Designing a minibinder against a TehB-like domain protein

The target is the tellurite resistance methyltransferase TehB-like domain-containing protein from Bacillota: MGICPANSVQTYLPLFDKQKKRVVLDYGSGNLRNSLYLHTRGFEVIAVDLPGKTQCSSVPGITLVSPDELKTTNLYIDVTLCTFVLNLIDVTKRVSVFETIAKNTMQGGYLLIETKDVTLRELDSLALLQGFARIHNDTGRFTQIVLYQLIFKKQKISRG

The starting design is a 64-residue minibinder: NEKKEILEKAIKETKKILDKYVEKFFELAEEGDAKNRDEMQRIRKIGKILYRIIKELKKEVKKA

Computed backbone of the complex, before any changes:
Amino acid sequence: MGICPANSVQTYLPLFDKQKKRVVLDYGSGNLRNSLYLHTRGFEVIAVDLPGKTQCSSVPGITLVSPDELKTTNLYIDVTLCTFVLNLIDVTKRVSVFETIAKNTMQGGYLLIETKDVTLRELDSLALLQGFARIHNDTGRFTQIVLYQLIFKKQKISRG
Amino acid sequence: NEKKEILEKAIKETKKILDKYVEKFFELAEEGDAKNRDEMQRIRKIGKILYRIIKELKKEVKKA
Repeated sequence: MGICPANSVQTYLPLFDKQKKRVVLDYGSGNLRNSLYLHTRGFEVIAVDLPGKTQCSSVPGITLVSPDELKTTNLYIDVTLCTFVLNLIDVTKRVSVFETIAKNTMQGGYLLIETKDVTLRELDSLALLQGFARIHNDTGRFTQIVLYQLIFKKQKISRG
Repeated sequence: NEKKEILEKAIKETKKILDKYVEKFFELAEEGDAKNRDEMQRIRKIGKILYRIIKELKKEVKKA
């Protein structure tokens, strides 16, 4: 029984390479299928999941971080993967996930979502709050695959 | 109770308005985010305000 990366990750890997993206956040990494896939292809990977959720204690070259630790960091992430995460958490927590991801994402960085049980409209609402624009989407019968790009990164100085 | 029903109706109507702004934001982004940047920012600001209003209304529902 092989462990395969998410279909969306495989689909968008050529774009990440073309755009010279290097640093990946694997949000909700689980068994590390996406993390390992990208690590072997030369990406720097930071994997995020709940404490005690994964049996992997460490993998050389992959940094493990909890969601709480991520809330206090200011990383410079090029691409965030969020595959089959949003459908497993409480609806009221989804905005916090997007906030944490956006805080750690570089201007022009990508957010790749693959999920079920979450509408495009709901994803777009969450994305808008953080300044993500939708680049591409593929709505299947049961799943949403959406690629966002952060175009309005928060700045300390605002003009009235 | 009557107060809870009024609050829930207000949330529902505000969500309808938010949905329209969200839809427009992403339509403009697809058309061209560089040329539509100022309008997209204006729409996003309004969308954030609408989202906050919904959040506050939901807090009031919990009190009722």

The site combines a helical surface of the target, including V95 and R121 to Q130, with the strand F132 to R134 and loop residues such as G131, I151 and F152. The binder faces it with two helices. Residues numbered up to 64 below are the binder's, and higher numbers are the target's. All structures and outcomes come from comparing computed models, not from measurement. Each design is made from the best so far, called the working design.

How does the E23D, R37E, Y51W design fare against the start? It is predicted to fare far worse. On helix 1, D23 gains a salt bridge to target R121. On helix 2, W51 lies against V95 and L129 as tyrosine does, while E37 keeps F152 but loses arginine's hydrogen bond to the I151 backbone. That loss or the bulkier ring may outweigh the new bridge.

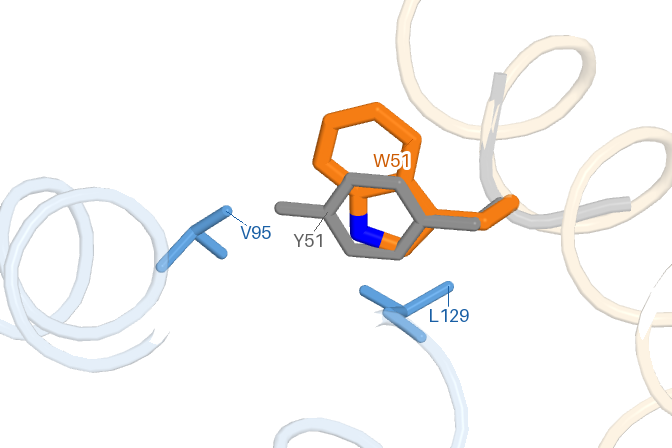
Y51W beside target V95 and L129, with the old side chain gray, the new one orange and target residues blue. These views use one predicted model apiece and draw its polar contacts as dashes; the text counts only contacts that most of the models share.

Should K15Q, N36H, R44K be considered a gain-of-binding design? No, it loses predicted binding. Positions 15 and 36 make no lasting contact before or after. R44, on helix 2, hydrogen-bonds to the target backbone at L128 and L129, whereas K44 only rests against G131 and F152. Lysine lacks arginine's broad hydrogen-bonding head, which may matter in this setting.

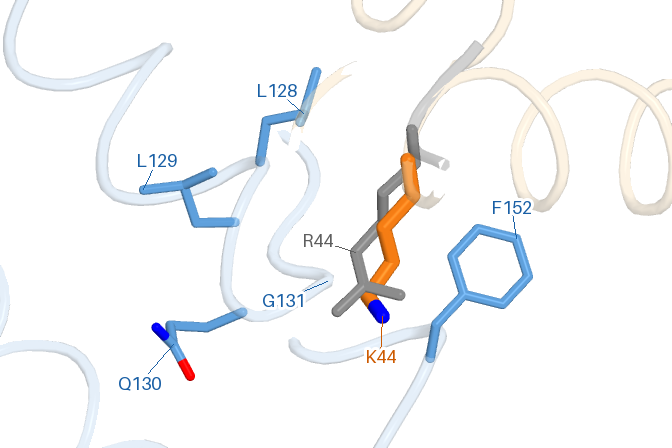
R44K beside target L128, L129, G131 and F152.

After F26K and R37W, does predicted binding go down? Yes, steeply, and the binder has no reliable placement. In the working design, F26 on helix 1 covers target D124, L128, A133, R134 and Y148. Lysine probably replaces that ring poorly, and tryptophan may not reproduce R37's backbone bond.

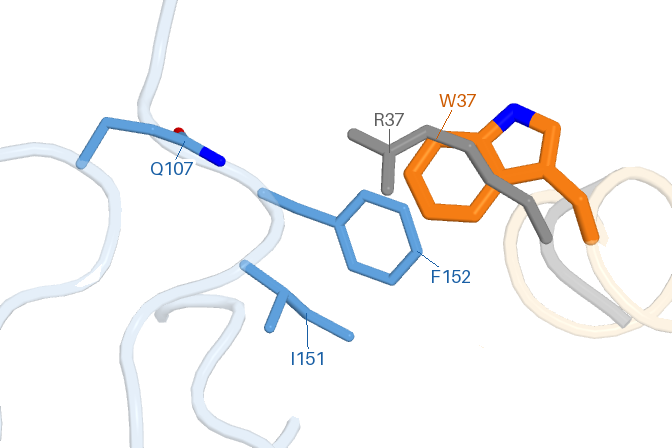
R37W overlaid on the earlier pose, near target I151 and F152.

Does the F25L, E30K, R44K design bind less or more avidly? Far less avidly, by prediction, with no clear docking position. F25 on helix 1 normally touches target L128 and F152, while E30 has no steady partner. Shrinking the ring may compound the change at R44.

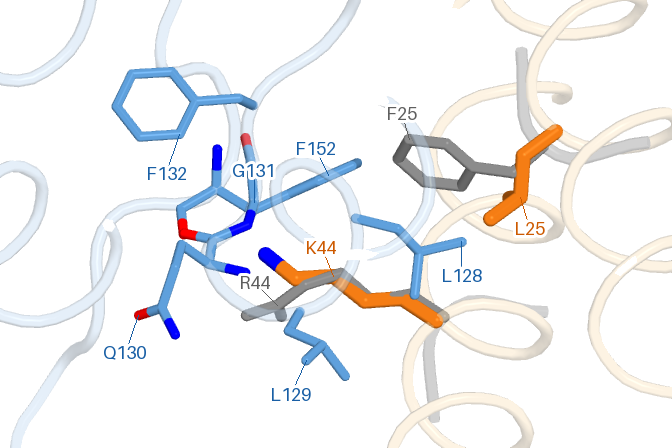
R44K and F25L overlaid on the earlier pose, near target L128, L129 and F152.

Do V22I and R44K make the binder stickier? No, it is predicted to be much less sticky. V22 on helix 1 sits against target D124, S125 and L128, and R44 also touches L128. Both mutations are conservative, and the resulting model is too uncertain for contacts to explain so large a drop.

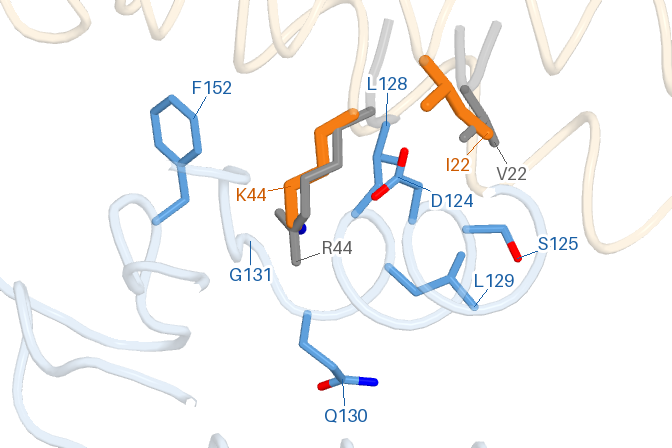
R44K and V22I beside target D124, S125, L128 and L129.

How does the F25K, R44D design fare? Far worse in the prediction, which finds no convincing arrangement. Lysine brings a charge to the greasy target pair L128 and F152. Aspartate is short and cannot donate the hydrogen bonds that R44 offers the target backbone. Either could be costly.

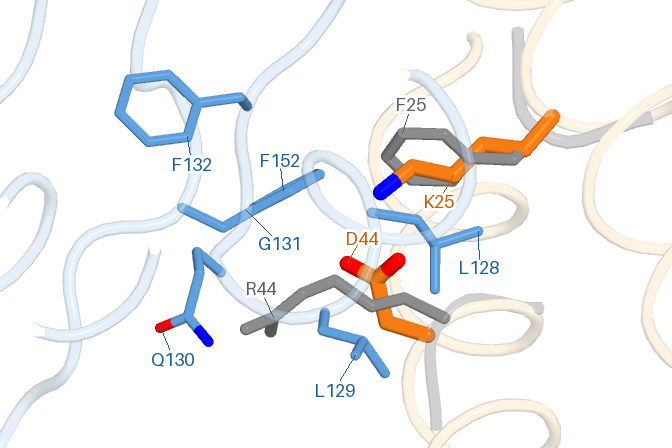
R44D and F25K overlaid on the earlier pose, near target L128, L129 and F152.

Do D19W, R37V and Q41I bring a gain of binding? No, they bring a large predicted loss and an uncertain pose. Tryptophan removes the helix 1 charge that pairs with target R121. R37 and Q41 both lean on F152, and branched hydrophobic replacements may lack the reach or shape to do so.

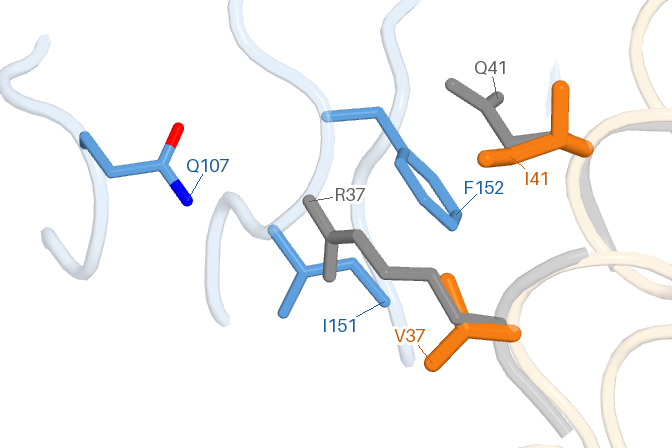
R37V and Q41I overlaid on the earlier pose, near target I151 and F152.

With D33N and Y51Q, does binding fall? Yes, computed binding falls sharply, leaving no dependable pose. D33, in the binder's loop, ordinarily touches target I151, and Y51 covers V95 and L129. Glutamine plausibly covers that hydrophobic patch poorly, though the loop mutation may contribute.

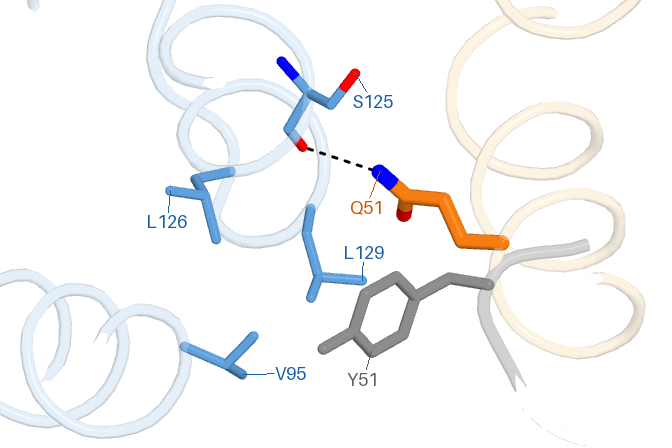
Y51Q beside target V95, S125, L126 and L129.

Is the V22N, E23Y, R44S design a less or more avid binder? It is predicted to be far less avid, and its position is unresolved. Asparagine puts a polar group where valine meets target L128, and serine is probably too short for R44's backbone bonds. E23 only grazes R121, so tyrosine's part is unclear.

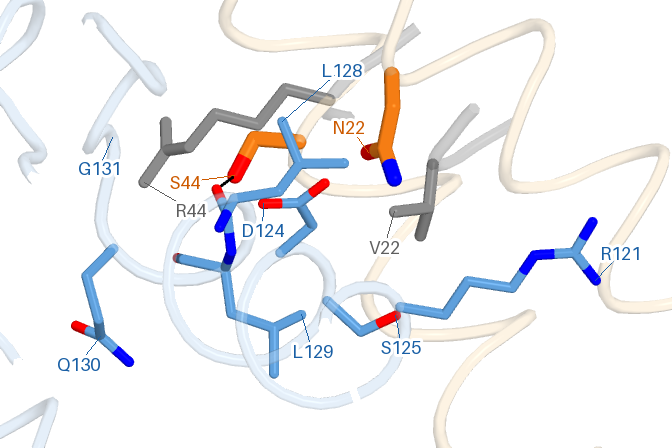
R44S and V22N beside target D124, S125, L128 and L129.

Do K15Q, Q41E and K59E make the binder stickier? Yes, it is predicted to be stickier. Q15 on helix 1 now rests on target R121, which might repel lysine, although the earlier design with Q15 lacks this contact. E41 stays on F152, and E59 has no steady partner. Elsewhere, Y51 gains a hydrogen bond to E122, R44 settles against L129, F25 trades F152 for G131, and F26 leaves L128 and Y148. No mutation can be credited alone, and all three enter the working design.

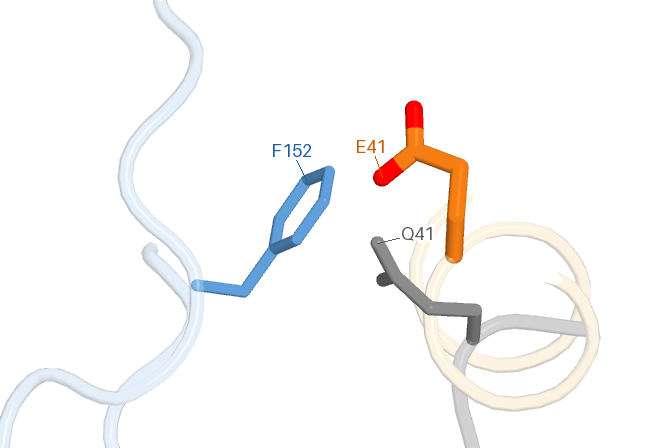
Q41E beside target F152.

How does E41D, K48I, Y51K compare with this new working design? It is predicted to fare far worse, with no trustworthy placement. The mutations alter the helix 2 face where E41 meets target F152, K48 meets L129, and Y51 spans V95, S125 and L129 while bonding to E122. Lysine could pair with E122 but probably cannot replace the ring's surface.

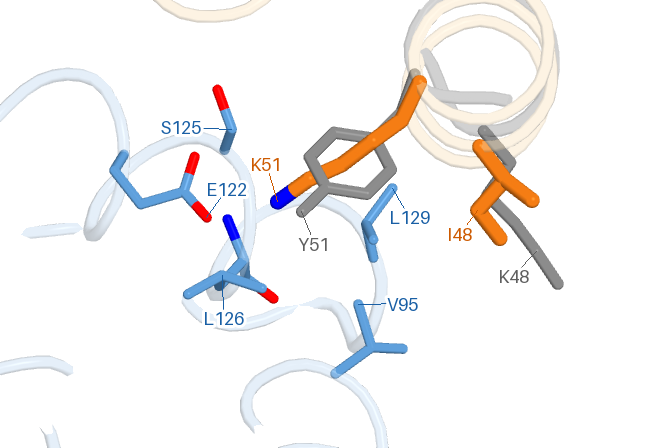
Y51K and K48I overlaid on the earlier pose, near target V95, E122 and L129.

Should F26K with K48A count as a gain of binding? No, predicted binding drops greatly and the pose becomes doubtful. The ring over target D124, A133 and R134 is gone, as is the long chain against L129. Both designs containing F26K do badly, which suggests a need for the ring, though neither isolates it.

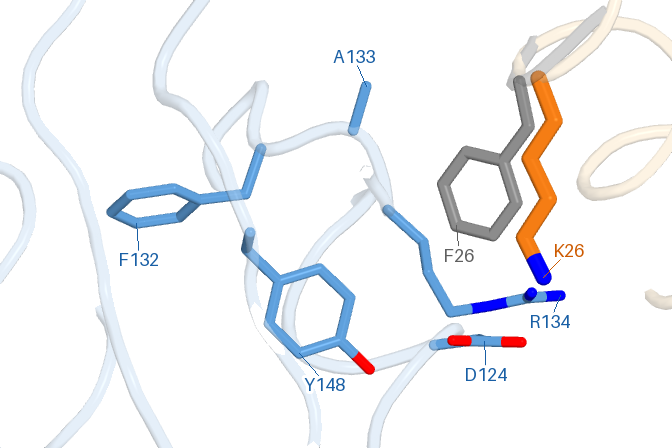
F26K overlaid on the earlier pose, near target D124, A133 and R134.

After V22I and F26Y, does predicted binding go down? No, it goes up. I22 keeps valine's contacts with target D124 and L128. Y26 gives up D124 but stays on A133 and R134 and adds a hydrogen bond to the R134 backbone, a plausible benefit of its hydroxyl. F25 and M40 pick up F152, while D33 leaves I151. Both mutations are carried forward, so the earlier loss with V22I probably reflects its pairing with R44K or its different background.

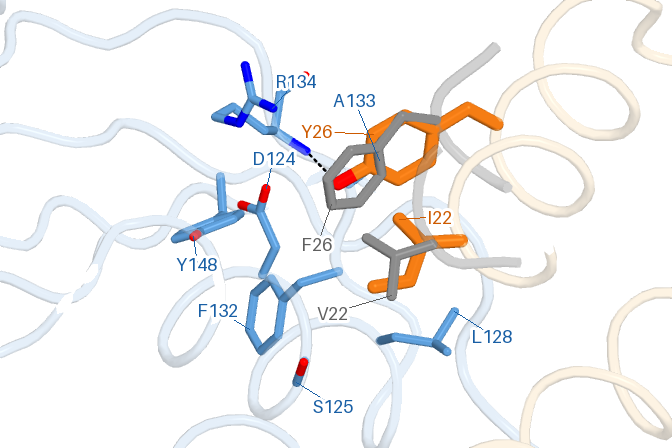
F26Y and V22I beside target D124, L128, A133 and R134.

Does the D19Q, I43V, K55N design bind less or more avidly? Much less avidly, according to a model that cannot place it securely. On helix 2, I43 only brushes target L128, and K55 hardly reaches V91 and T92. The likelier cause is D19Q, since a neutral amide cannot keep the salt bridge to R121.

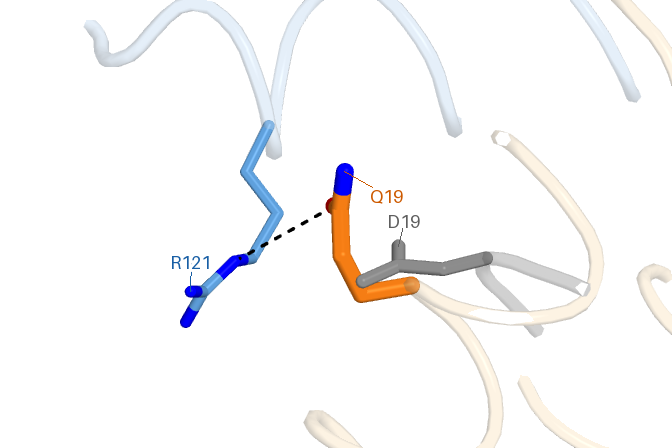
D19Q beside target R121.

Is the binder stickier with Q15Y and Y51N? No, it is expected to be far less sticky. Y15 still touches target R121, and L18 gains S125. N51 hydrogen-bonds to S125 and its backbone, but loses tyrosine's bond to E122 and its packing across V95, E122, S125, L126 and L129. New polar bonds appear not to repay the loss of that broad cover.

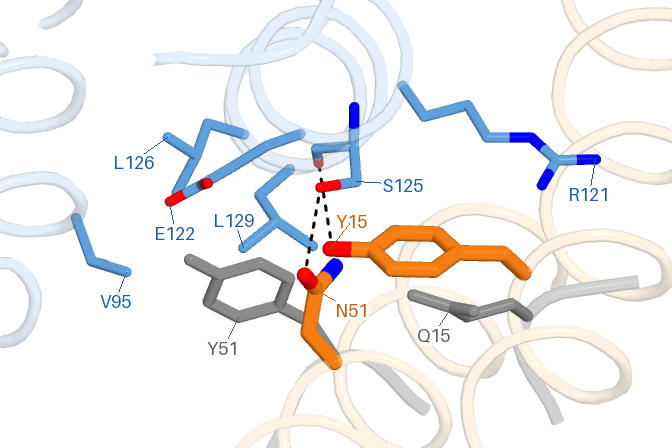
Y51N and Q15Y beside target V95, R121, E122, S125 and L129.

How does the F25W, E41W design fare? Far worse by prediction, with no settled binding position. In the working design, F25 fits among target L128, G131, I151 and F152, and E41 also borders F152. Two large indole rings may overcrowd this corner.

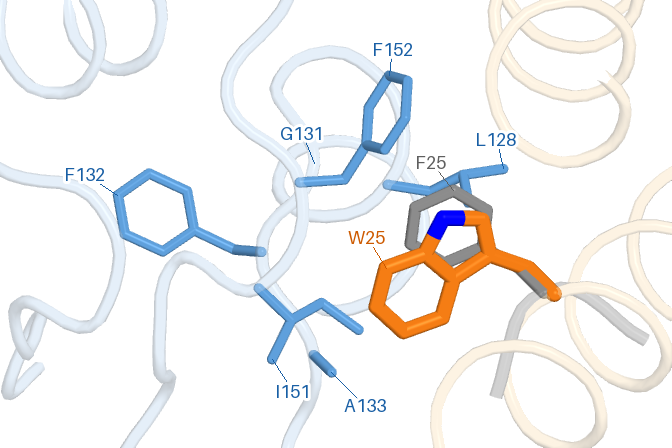
F25W overlaid on the earlier pose, near target L128, G131, I151 and F152.

Is Y26F, R37K, R44K a gain-of-binding design? No, predicted binding is about level, and the working design stays. F26 loses the bond to target R134 but regains D124, and K37 only skims F152. K44 keeps its L129 contact without the backbone bond, and avoids R44's closeness to positively charged K154. That relief, with new packing by I22, F25 and M40, may offset the losses. Lysine at 44 is therefore tolerated in some settings.

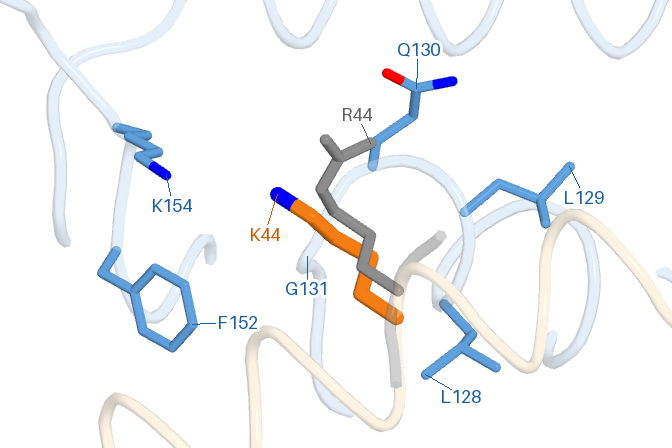
R44K beside target L129, Q130 and K154.

With K12E and K58R, does predicted binding fall? No, it rises. Neither original lysine has a steady target contact. Now E12 on helix 1 forms a salt bridge with R121, R58 on helix 2 forms one with E122, and L18 comes against S125. Matching these neighboring target charges probably extends the interface, and both mutations join the working design.

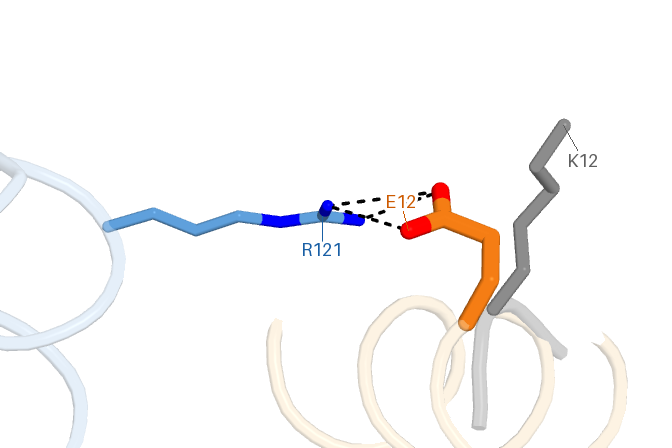
K12E beside target R121.

Does the L18Y, D19W design bind less or more avidly? Far less avidly in the model, and its pose shifts. Y18 adds a hydrogen bond to target S125, while W19 lies on R121 and S125 without aspartate's salt bridge. E12 and Q15 also lose R121. Although E23 now pairs with that arginine, the bulky rings seem to disrupt the polar network around it.

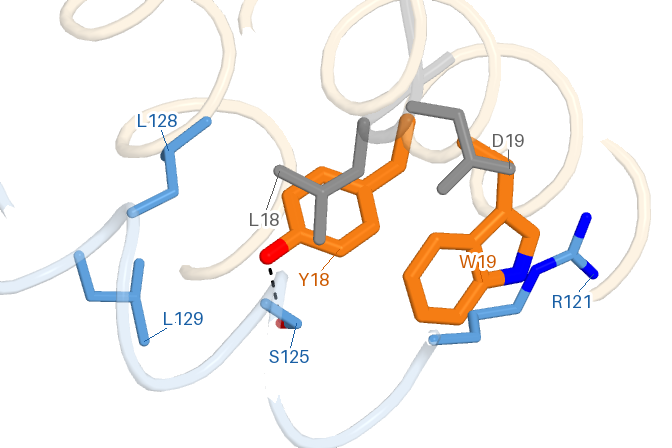
L18Y and D19W beside target R121, S125, L128 and L129.

The best design overall carries K12E, K15Q, V22I, F26Y, Q41E, K58R and K59E. Its interface is modelled with confidence, and it is predicted to bind far better than the start: NEKKEILEKAIEETQKILDKYIEKFYELAEEGDAKNRDEMERIRKIGKILYRIIKELREEVKKA

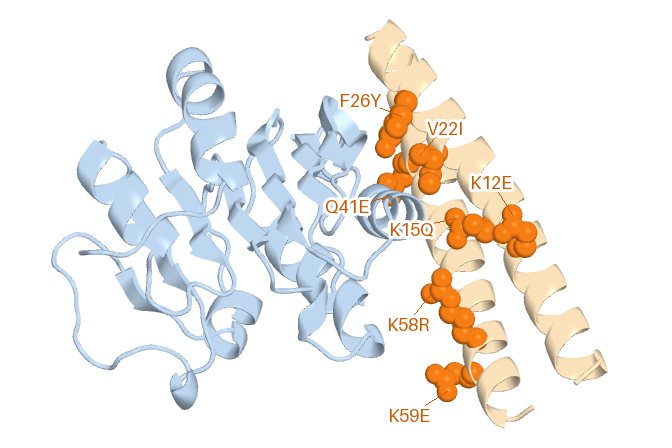
The final complex, with the target pale blue, the binder pale orange and side chains that differ from the start as orange spheres.

What does this target want from a binder? The predictions favor a hydrophobic center with matched charges at its edge. On helix 1, that means a branched hydrophobic residue at 22 against target L128, phenylalanine at 25 between L128 and F152, and an aromatic ring at 26 over A133 and R134, where tyrosine can also bond to the backbone. On helix 2, they favor tyrosine at 51, covering V95 and L129 and bonding to E122, with long side chains at 37, 40 and 41 around F152 and at 44 and 48 on L129. Arginine is the safer choice at 44. At the edge, they favor acidic residues at 12 and 19 and glutamine at 15 around target R121, and arginine at 58 opposite E122.

The predictions disfavor designs that replace the rings at 25, 26 or 51 with smaller or charged side chains, remove the charge at 19, put a short residue at 44, or crowd target F152 with tryptophan. Because every design changes several residues at once, these preferences remain inferences about individual positions.